Client: The target is a bacterial L,D-TPase catalytic domain-containing protein.

Target sequence: MKSIRLLTVFLISSSFLMTSCSYRNGGQDYAANGYSSQPRNYAERLPQTIASKSKLIVVDPTVHAWGAYSDGQLVKAGPATAGGNWCPDINRSCRTPSGQYRIQSLGSADCKSSIYPKPNGGAPMPYCMFFNGGRALHGSYEVVEANVSHGCVRMEVSDAEWVRHNFAQIGTRVVVKPY

Starting minibinder: MSEEEEFLEILVKAATTEDPDERRELFTKLYKKFPKLAKKIKGSSGNPYVFKKEILKKRPKRSKKVKNPKYFSYV

Structure prediction before any mutation:
Amino acid sequence: MKSIRLLTVFLISSSFLMTSCSYRNGGQDYAANGYSSQPRNYAERLPQTIASKSKLIVVDPTVHAWGAYSDGQLVKAGPATAGGNWCPDINRSCRTPSGQYRIQSLGSADCKSSIYPKPNGGAPMPYCMFFNGGRALHGSYEVVEANVSHGCVRMEVSDAEWVRHNFAQIGTRVVVKPY
Amino acid sequence: MSEEEEFLEILVKAATTEDPDERRELFTKLYKKFPKLAKKIKGSSGNPYVFKKEILKKRPKRSKKVKNPKYFSYV
């Protein structure tokens, strides 16, 4: 059992970084918008299985997808927008810090940023799920296949609602892959 | 015709569609096709109302369809 947990950590890393056939971008054009080199189905952008049996939310900013894993299986996936390399309004990087986290607090449909827009905050963050200081997974109407947030992870509103009410708890693991 | 006019037309459509897949595709197109304009607007857009007002100044006045600021994510 303990060797499975160690394998889970390495396999999660291997699954996201280094199965030699994962996430091939072999020149396929997806006709719907002509601007994405990834499959339209976001589940296809992620490993279908992982070694870990505990609940896990994975954010992969490189393929602009999030996935929820239960019992080693991908159970739901969707589009994700992570933080950008530079935010001119704060004159610094706003990349979502890569690493392993746990959900610290959960918000309602009415969750709002206390910081953005500056100076007074108030930007909607429906179904916010904080995992790293002021950074949360949350619903958005501007989910894009470019990492352009201030550090939060944007999900479609219905996806954030589902995760918030059907999957996430305080302590649920969140992994943000390097990018 | 102009780059800014095309950008604004796509932005208005992205901000008014009720189809989330279409909205995501149109916003993605803005960032991919017009990265300089998208970055400039995000750079000025610490306040989504300022961001939207700056963009809408270049639209014909008769468009009332871009009225919902909640379609601009800020975080």
């Amino acid at each position: 059992m303990k060797s499975i947990r160690l394998l889970t950590v390495f396999l999660i890393s291997s699954s996201f970084l280094m199965t030699s056939c994962s996430y091939r971008n072999g020149g396929q054009d997806y006709a719907a918008n002509g601007y994405s080199s990834q499959p339209r189905n976001y589940a296809e952008r992620l490993p279908q299985t992982i070694a870990s049996k505990s609940k896990l939310i994975v954010v992969d900013p490189t393929v602009h997808a999030w996935g929820a894993y239960s019992d080693g299986q991908l159970v739901k996936a969707g589009p994700a927008t992570a933080g950008g390399n530079w935010c001119p309004d704060i004159n610094r990087s706003c990349r979502t810090p890569s690493g392993q986290y746990r959900i610290q607090s959960l918000g309602s449909a009415d969750c709002k940023s206390s910081i953005y827009p500056k100076p007074n905050g108030g930007a909607p963050m429906p179904y916010c799920m904080f995992f790293n200081g002021g950074r949360a997974l949350h619903g958005s109407y501007e989910v894009v296949e470019a990492n352009v947030s201030h550090g939060c992870v944007r999900m479609e509103v219905s996806d954030a609602e589902w995760v918030r009410h059907n999957f996430a708890q305080i302590g649920t693991r969140v992994v943000v892959k390097p990018y | 015709m102009s780059e800014e006019e095309e950008f604004l037309e796509i932005l208005v459509k992205a901000a008014t569609t009720e189809d989330p897949d279409e909205r995501r595709e149109l916003f993605t197109k803005l960032y991919k096709k017009f990265p300089k304009l998208a970055k400039k607007i995000k750079g000025s857009s610490g306040n989504p109302y300022v961001f939207k007002k700056e963009i809408l100044k270049k639209r014909p006045k008769r468009s009332k369809k871009v009225k919902n600021p909640k379609y601009f994510s800020y975080v």

Consultant: Every structure and effect on binding described here comes from computation rather than experiment.

Client: What do the binder mutations p.Glu25Leu and p.Tyr31Leu do?

Consultant: Predicted affinity falls, so the starting design remains the parent. In helix 2, Glu25 forms a salt bridge with target Arg40, while Tyr31 hydrogen-bonds to target Glu142 and rests against target Val144 and Val148. Leucine can make neither polar contact, but the mutant cannot be placed reliably.

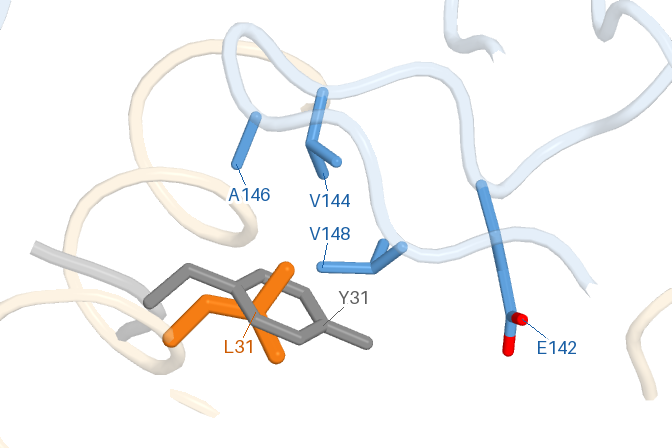
p.Tyr31Leu near target Glu142, Val144 and Val148, with the old side chain gray, the new orange and target residues blue. Dashes in these pictures mark polar contacts in a single prediction; the text counts only contacts that most of the models share.

Client: And p.Arg23Leu with p.Val75Met?

Consultant: Predicted affinity falls sharply, with no dependable pose. The parent's Arg23, in helix 2, hydrogen-bonds to the backbone of target Tyr141. Its terminal Val75 nestles among target Tyr116, Met125, His138 and Cys152, where methionine may be too long. Either mutation could be responsible.

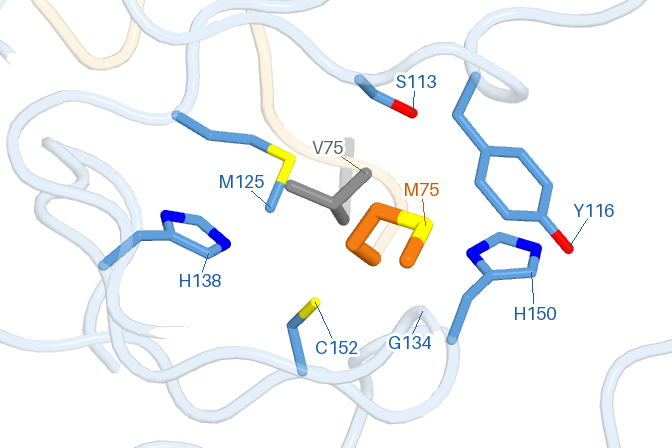
p.Val75Met among target Tyr116, Met125, His138 and Cys152.

Client: What about p.Val50Tyr with p.Arg59Asn?

Consultant: Predicted affinity rises, and this mutant becomes the parent. Neither position, in helix 3 and a loop respectively, steadily touches the target before or after. The binder shifts, but the contacts don't explain the gain.

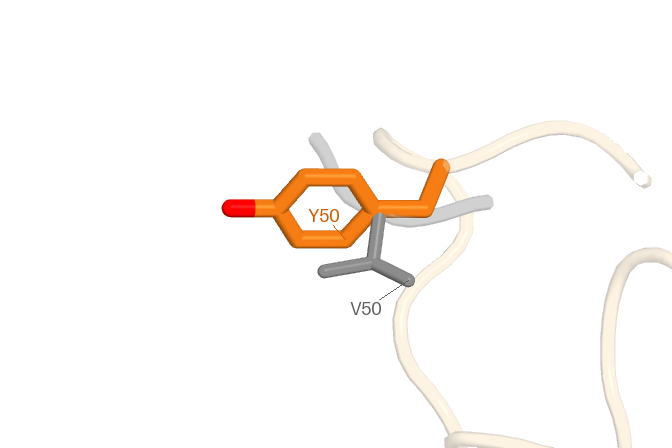
p.Val50Tyr, with no target residue close enough to draw.

Client: How do p.Arg24Met and p.Lys70Ala fare?

Consultant: They bring a large fall in predicted affinity and leave the pose uncertain. The parent's Arg24 hydrogen-bonds to target Tyr42 and pairs with target Glu156, while Lys70 leans on target Tyr141. Losing arginine's charged tip is a plausible cause, though alanine's shortness may contribute.

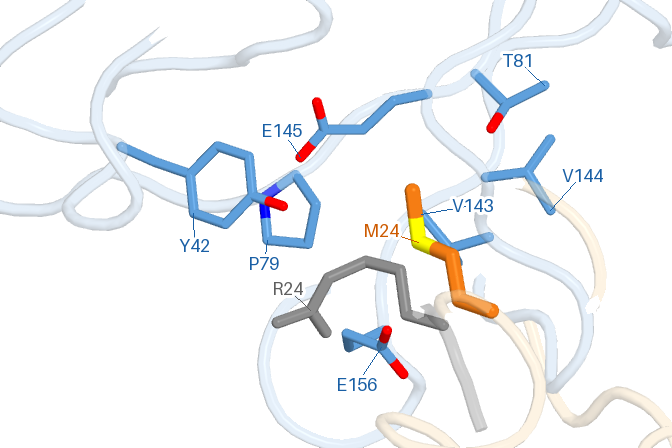
p.Arg24Met laid onto the parent's pose, near target Tyr42, Pro79, Val143 and Glu156.

Client: What does p.Lys29Glu do?

Consultant: Predicted affinity holds about level, and the parent stays. Glu29, in helix 2, picks up a contact with target Tyr35 as binder Lys33 loses one, possibly an even trade.

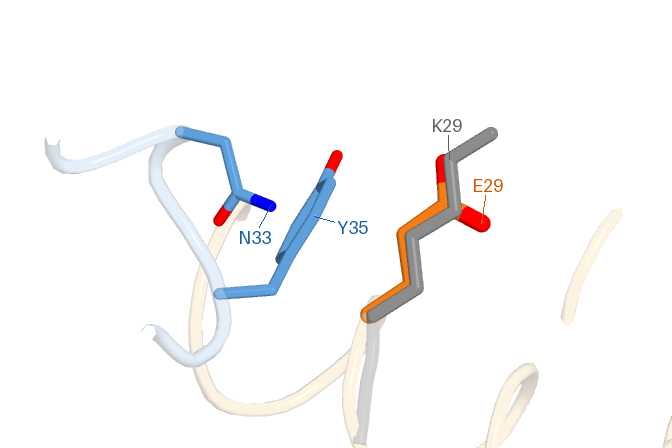
p.Lys29Glu near target Asn33 and Tyr35.

Client: And p.Lys33Met with p.Tyr71Ser?

Consultant: Predicted affinity rises, so both are carried forward. Met33 gives up lysine's contact with target Tyr35, while loop residue 71 still touches target Tyr141. The binder repositions, linking its Arg23 to target Glu156, its Tyr31 to target Arg154 and its Asn47 to target Asp89. These polar gains may outweigh contacts lost elsewhere.

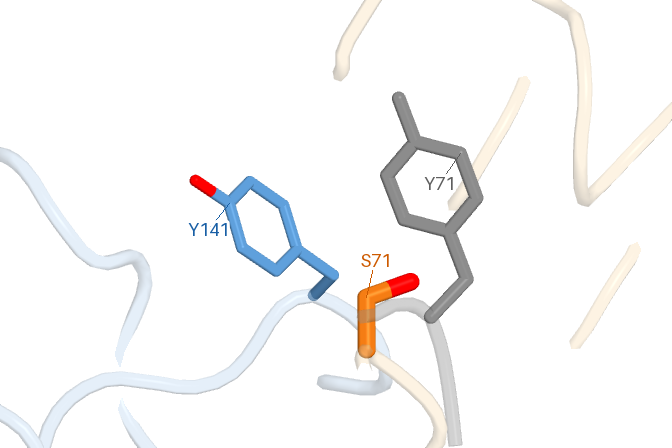
p.Tyr71Ser beside target Tyr141.

Client: What happens with p.Phe27Ile and p.Asn47Ile?

Consultant: Predicted affinity falls steeply. Ile27, in helix 2, keeps phenylalanine's contact with target Glu142, but Ile47 cannot replace asparagine's hydrogen bond to target Asp89. The pose also moves, breaking the salt bridges of binder Arg23 and Lys52, so the damage may be partly indirect.

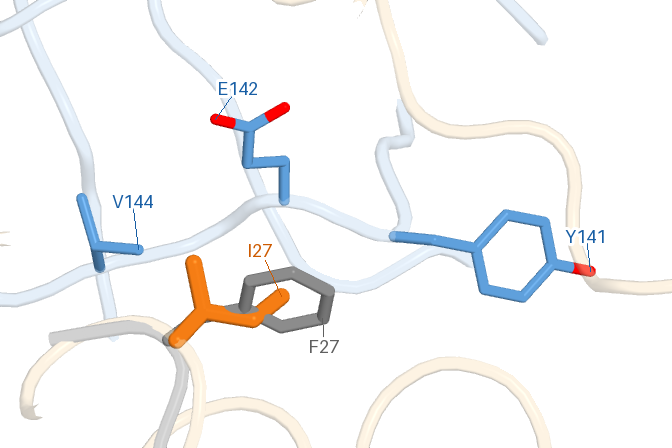
p.Phe27Ile near target Tyr141, Glu142 and Val144.

Client: How about p.Tyr31His with p.Lys70Gly?

Consultant: This mutant's predicted affinity falls. His31 keeps the hydrogen bond to target Glu142 and the neighboring valine contacts, but loses the bond to target Arg154. Gly70 gives up only a glancing contact with target Pro124. Histidine's shorter reach or a looser loop could underlie the shifted pose.

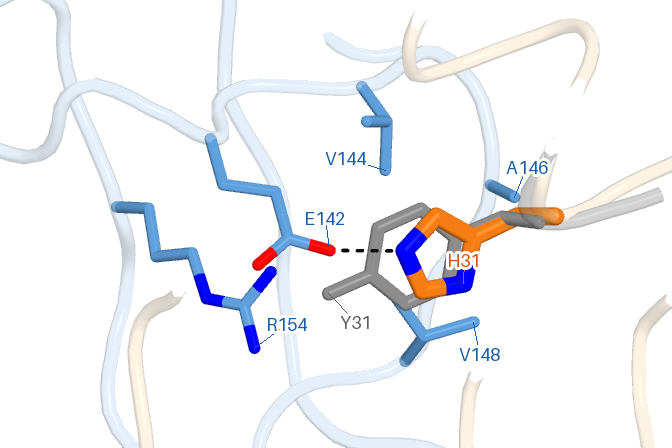
p.Tyr31His near target Glu142, Val144, Val148 and Arg154.

Client: And p.Arg24Lys with p.Tyr50Lys?

Consultant: Predicted affinity falls a long way. Lys24 still bonds to target Tyr42 but loses arginine's contacts with target Pro79, Val143 and Glu156, and binder Arg23 loses its polar links too. Positive charge alone seems insufficient here, although Lys50, which drops a faint contact with target Pro117, may share the blame.

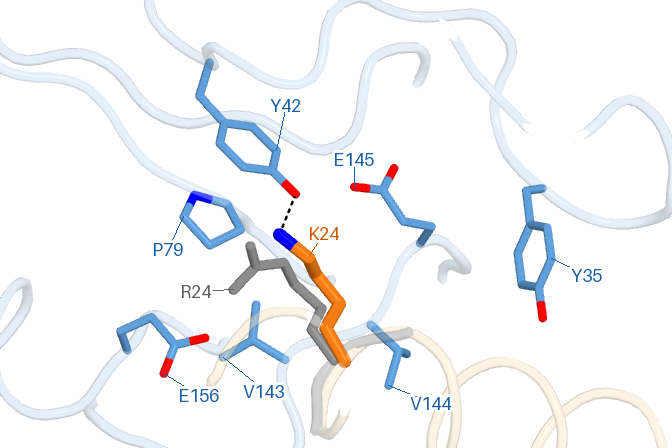
p.Arg24Lys near target Tyr42, Pro79, Val143 and Glu156.

Client: What of p.Arg23Leu with p.Phe72Arg?

Consultant: The fall in predicted affinity is large, and no trustworthy pose emerges. Leucine cannot reproduce Arg23's bonds to target Tyr141 and Glu156, while arginine replaces a ring that lies against target Glu142. This pair cannot separate the two effects.

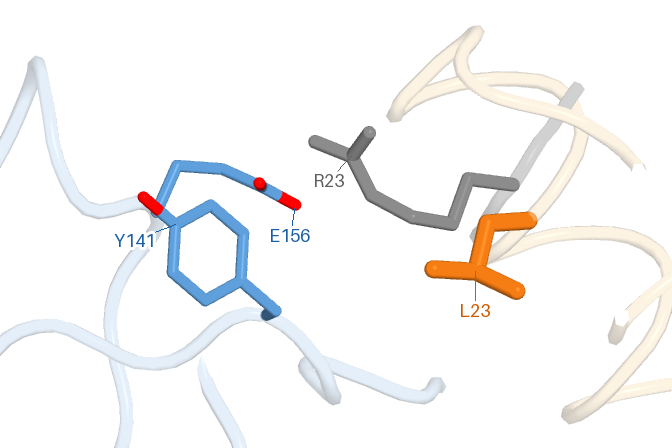
p.Arg23Leu near target Tyr141 and Glu156.

Client: And p.Lys52Ala with p.Phe72Leu?

Consultant: Predicted affinity falls heavily. In the parent, both residues meet target Glu142, Lys52 through a salt bridge from helix 3 and Phe72 through packing from the terminal loop. Neither replacement holds a steady contact, and the binder shifts.

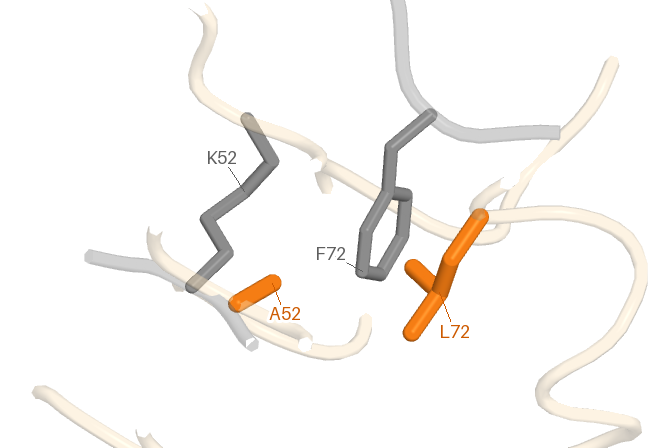
p.Lys52Ala and p.Phe72Leu, with the parent laid onto the new pose and no target residue close enough to draw.

Client: What if p.Phe72Leu comes with p.Gly46Pro?

Consultant: Predicted affinity is essentially unchanged, so the parent stays. Pro46 settles against target Pro88 and Asp89, where glycine hardly made contact, while Leu72 only grazes target Glu142. This points toward Lys52 as the costly loss in the previous mutant, unless proline is compensating for leucine here.

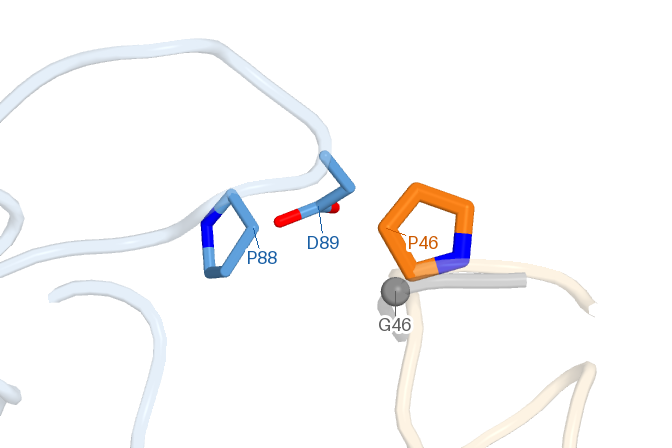
p.Gly46Pro beside target Pro88 and Asp89.

Client: What does p.Arg23Leu do alone?

Consultant: Predicted affinity falls sharply, and the binder has no reliable placement. This mutation is therefore damaging by itself, probably because leucine can neither hydrogen-bond to the backbone of target Tyr141 nor pair with target Glu156. Its earlier partners, Met75 and Arg72, cannot be judged from those mutants.

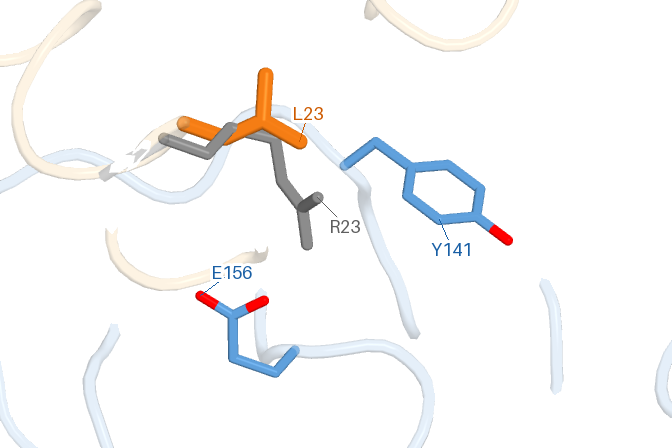
p.Arg23Leu beside target Tyr141 and Glu156.

Client: And p.Phe72Gln?

Consultant: A steep fall in predicted affinity follows. Gln72 leaves target Glu142 and merely brushes target Pro124, while the shifted binder loses hydrogen bonds to target Arg154 and Asp89. Since leucine is tolerated alongside Pro46, a hydrophobic side chain here may help position the loop.

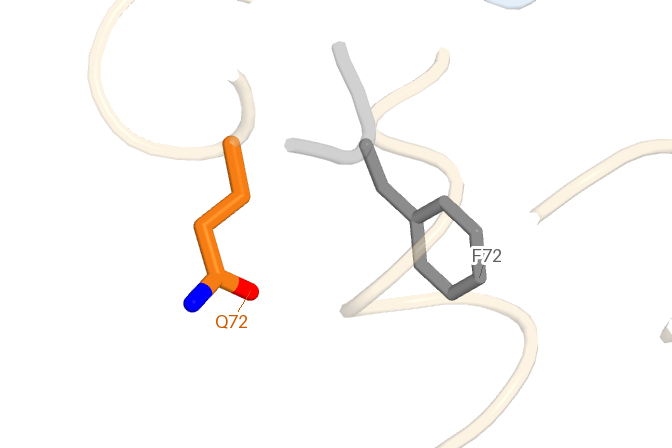
p.Phe72Gln, with the parent laid onto the new pose and no target residue close enough to draw.

Client: How does p.Ser71Tyr fare?

Consultant: Predicted affinity rises, making this mutant the parent. Both residues touch target Tyr141, but the restored ring may offer a broader surface. The hydrogen bonds from binder Tyr31 to target Arg154 and binder Asn47 to target Asp89 disappear, so neither seems essential. The earlier paired gain now traces to Met33, the only remaining difference from that pair's parent.

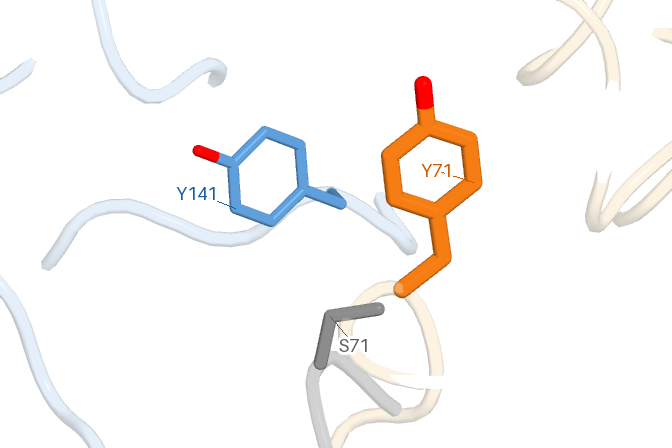
p.Ser71Tyr beside target Tyr141.

Client: And p.Tyr50Trp with p.Ser73Tyr?

Consultant: Predicted affinity falls greatly. Trp50 gains a contact with target Pro88, but Tyr73 loses the packing and backbone hydrogen bond that serine makes with target Glu142. A bulky ring may not fit this stretch of loop, though neither mutation is isolated.

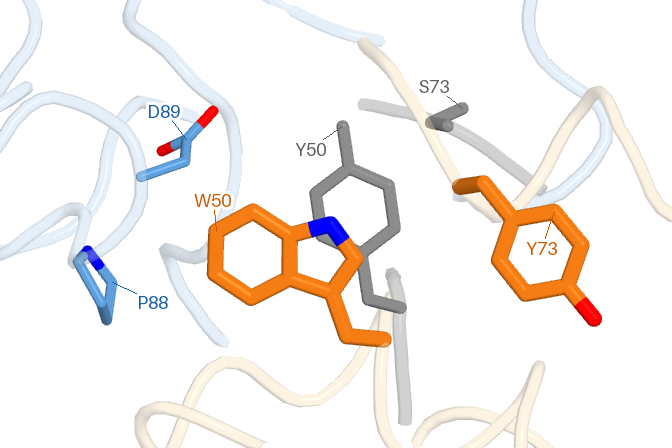
p.Tyr50Trp and p.Ser73Tyr, with the parent laid onto the new pose and target Pro88 and Asp89 drawn.

Client: Which design ranks best overall?

Consultant: The one carrying p.Lys33Met, p.Val50Tyr and p.Arg59Asn, with Tyr71 restored. Its predicted affinity is far above the start's, and its interface is modelled with confidence.

Its sequence: MSEEEEFLEILVKAATTEDPDERRELFTKLYKMFPKLAKKIKGSSGNPYYFKKEILKKNPKRSKKVKNPKYFSYV

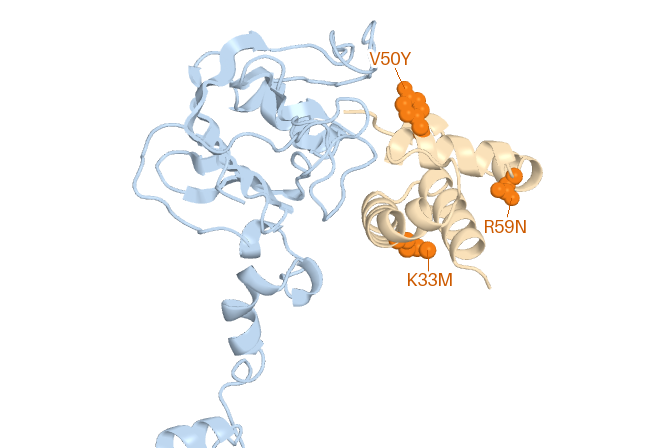
The final complex, with the target pale blue, the binder pale orange and side chains that differ from the start as orange spheres.

Client: What does this target want from a binder?

Consultant: The predictions favor arginines at binder positions 23 and 24, pairing with target Glu156 and hydrogen-bonding to target Tyr141 and Tyr42 respectively. The evidence is cleanest for Arg23. They also favor surrounding target Glu142 with the binder's aromatic Phe27 and Tyr31, positive Lys52 and small Ser73, though that rests on paired mutations.

In the binder's terminal loop, they prefer tyrosine at 71 and a hydrophobic residue at 72, while Tyr74 and Val75 supply packing and backbone hydrogen bonds. Met33 and the Tyr50 and Asn59 pair are favored without steady target contacts. The changes to avoid are leucine at 23, glutamine at 72 and, less certainly, replacing Arg24 or Tyr31, removing the charge at 52 or adding bulk at 73.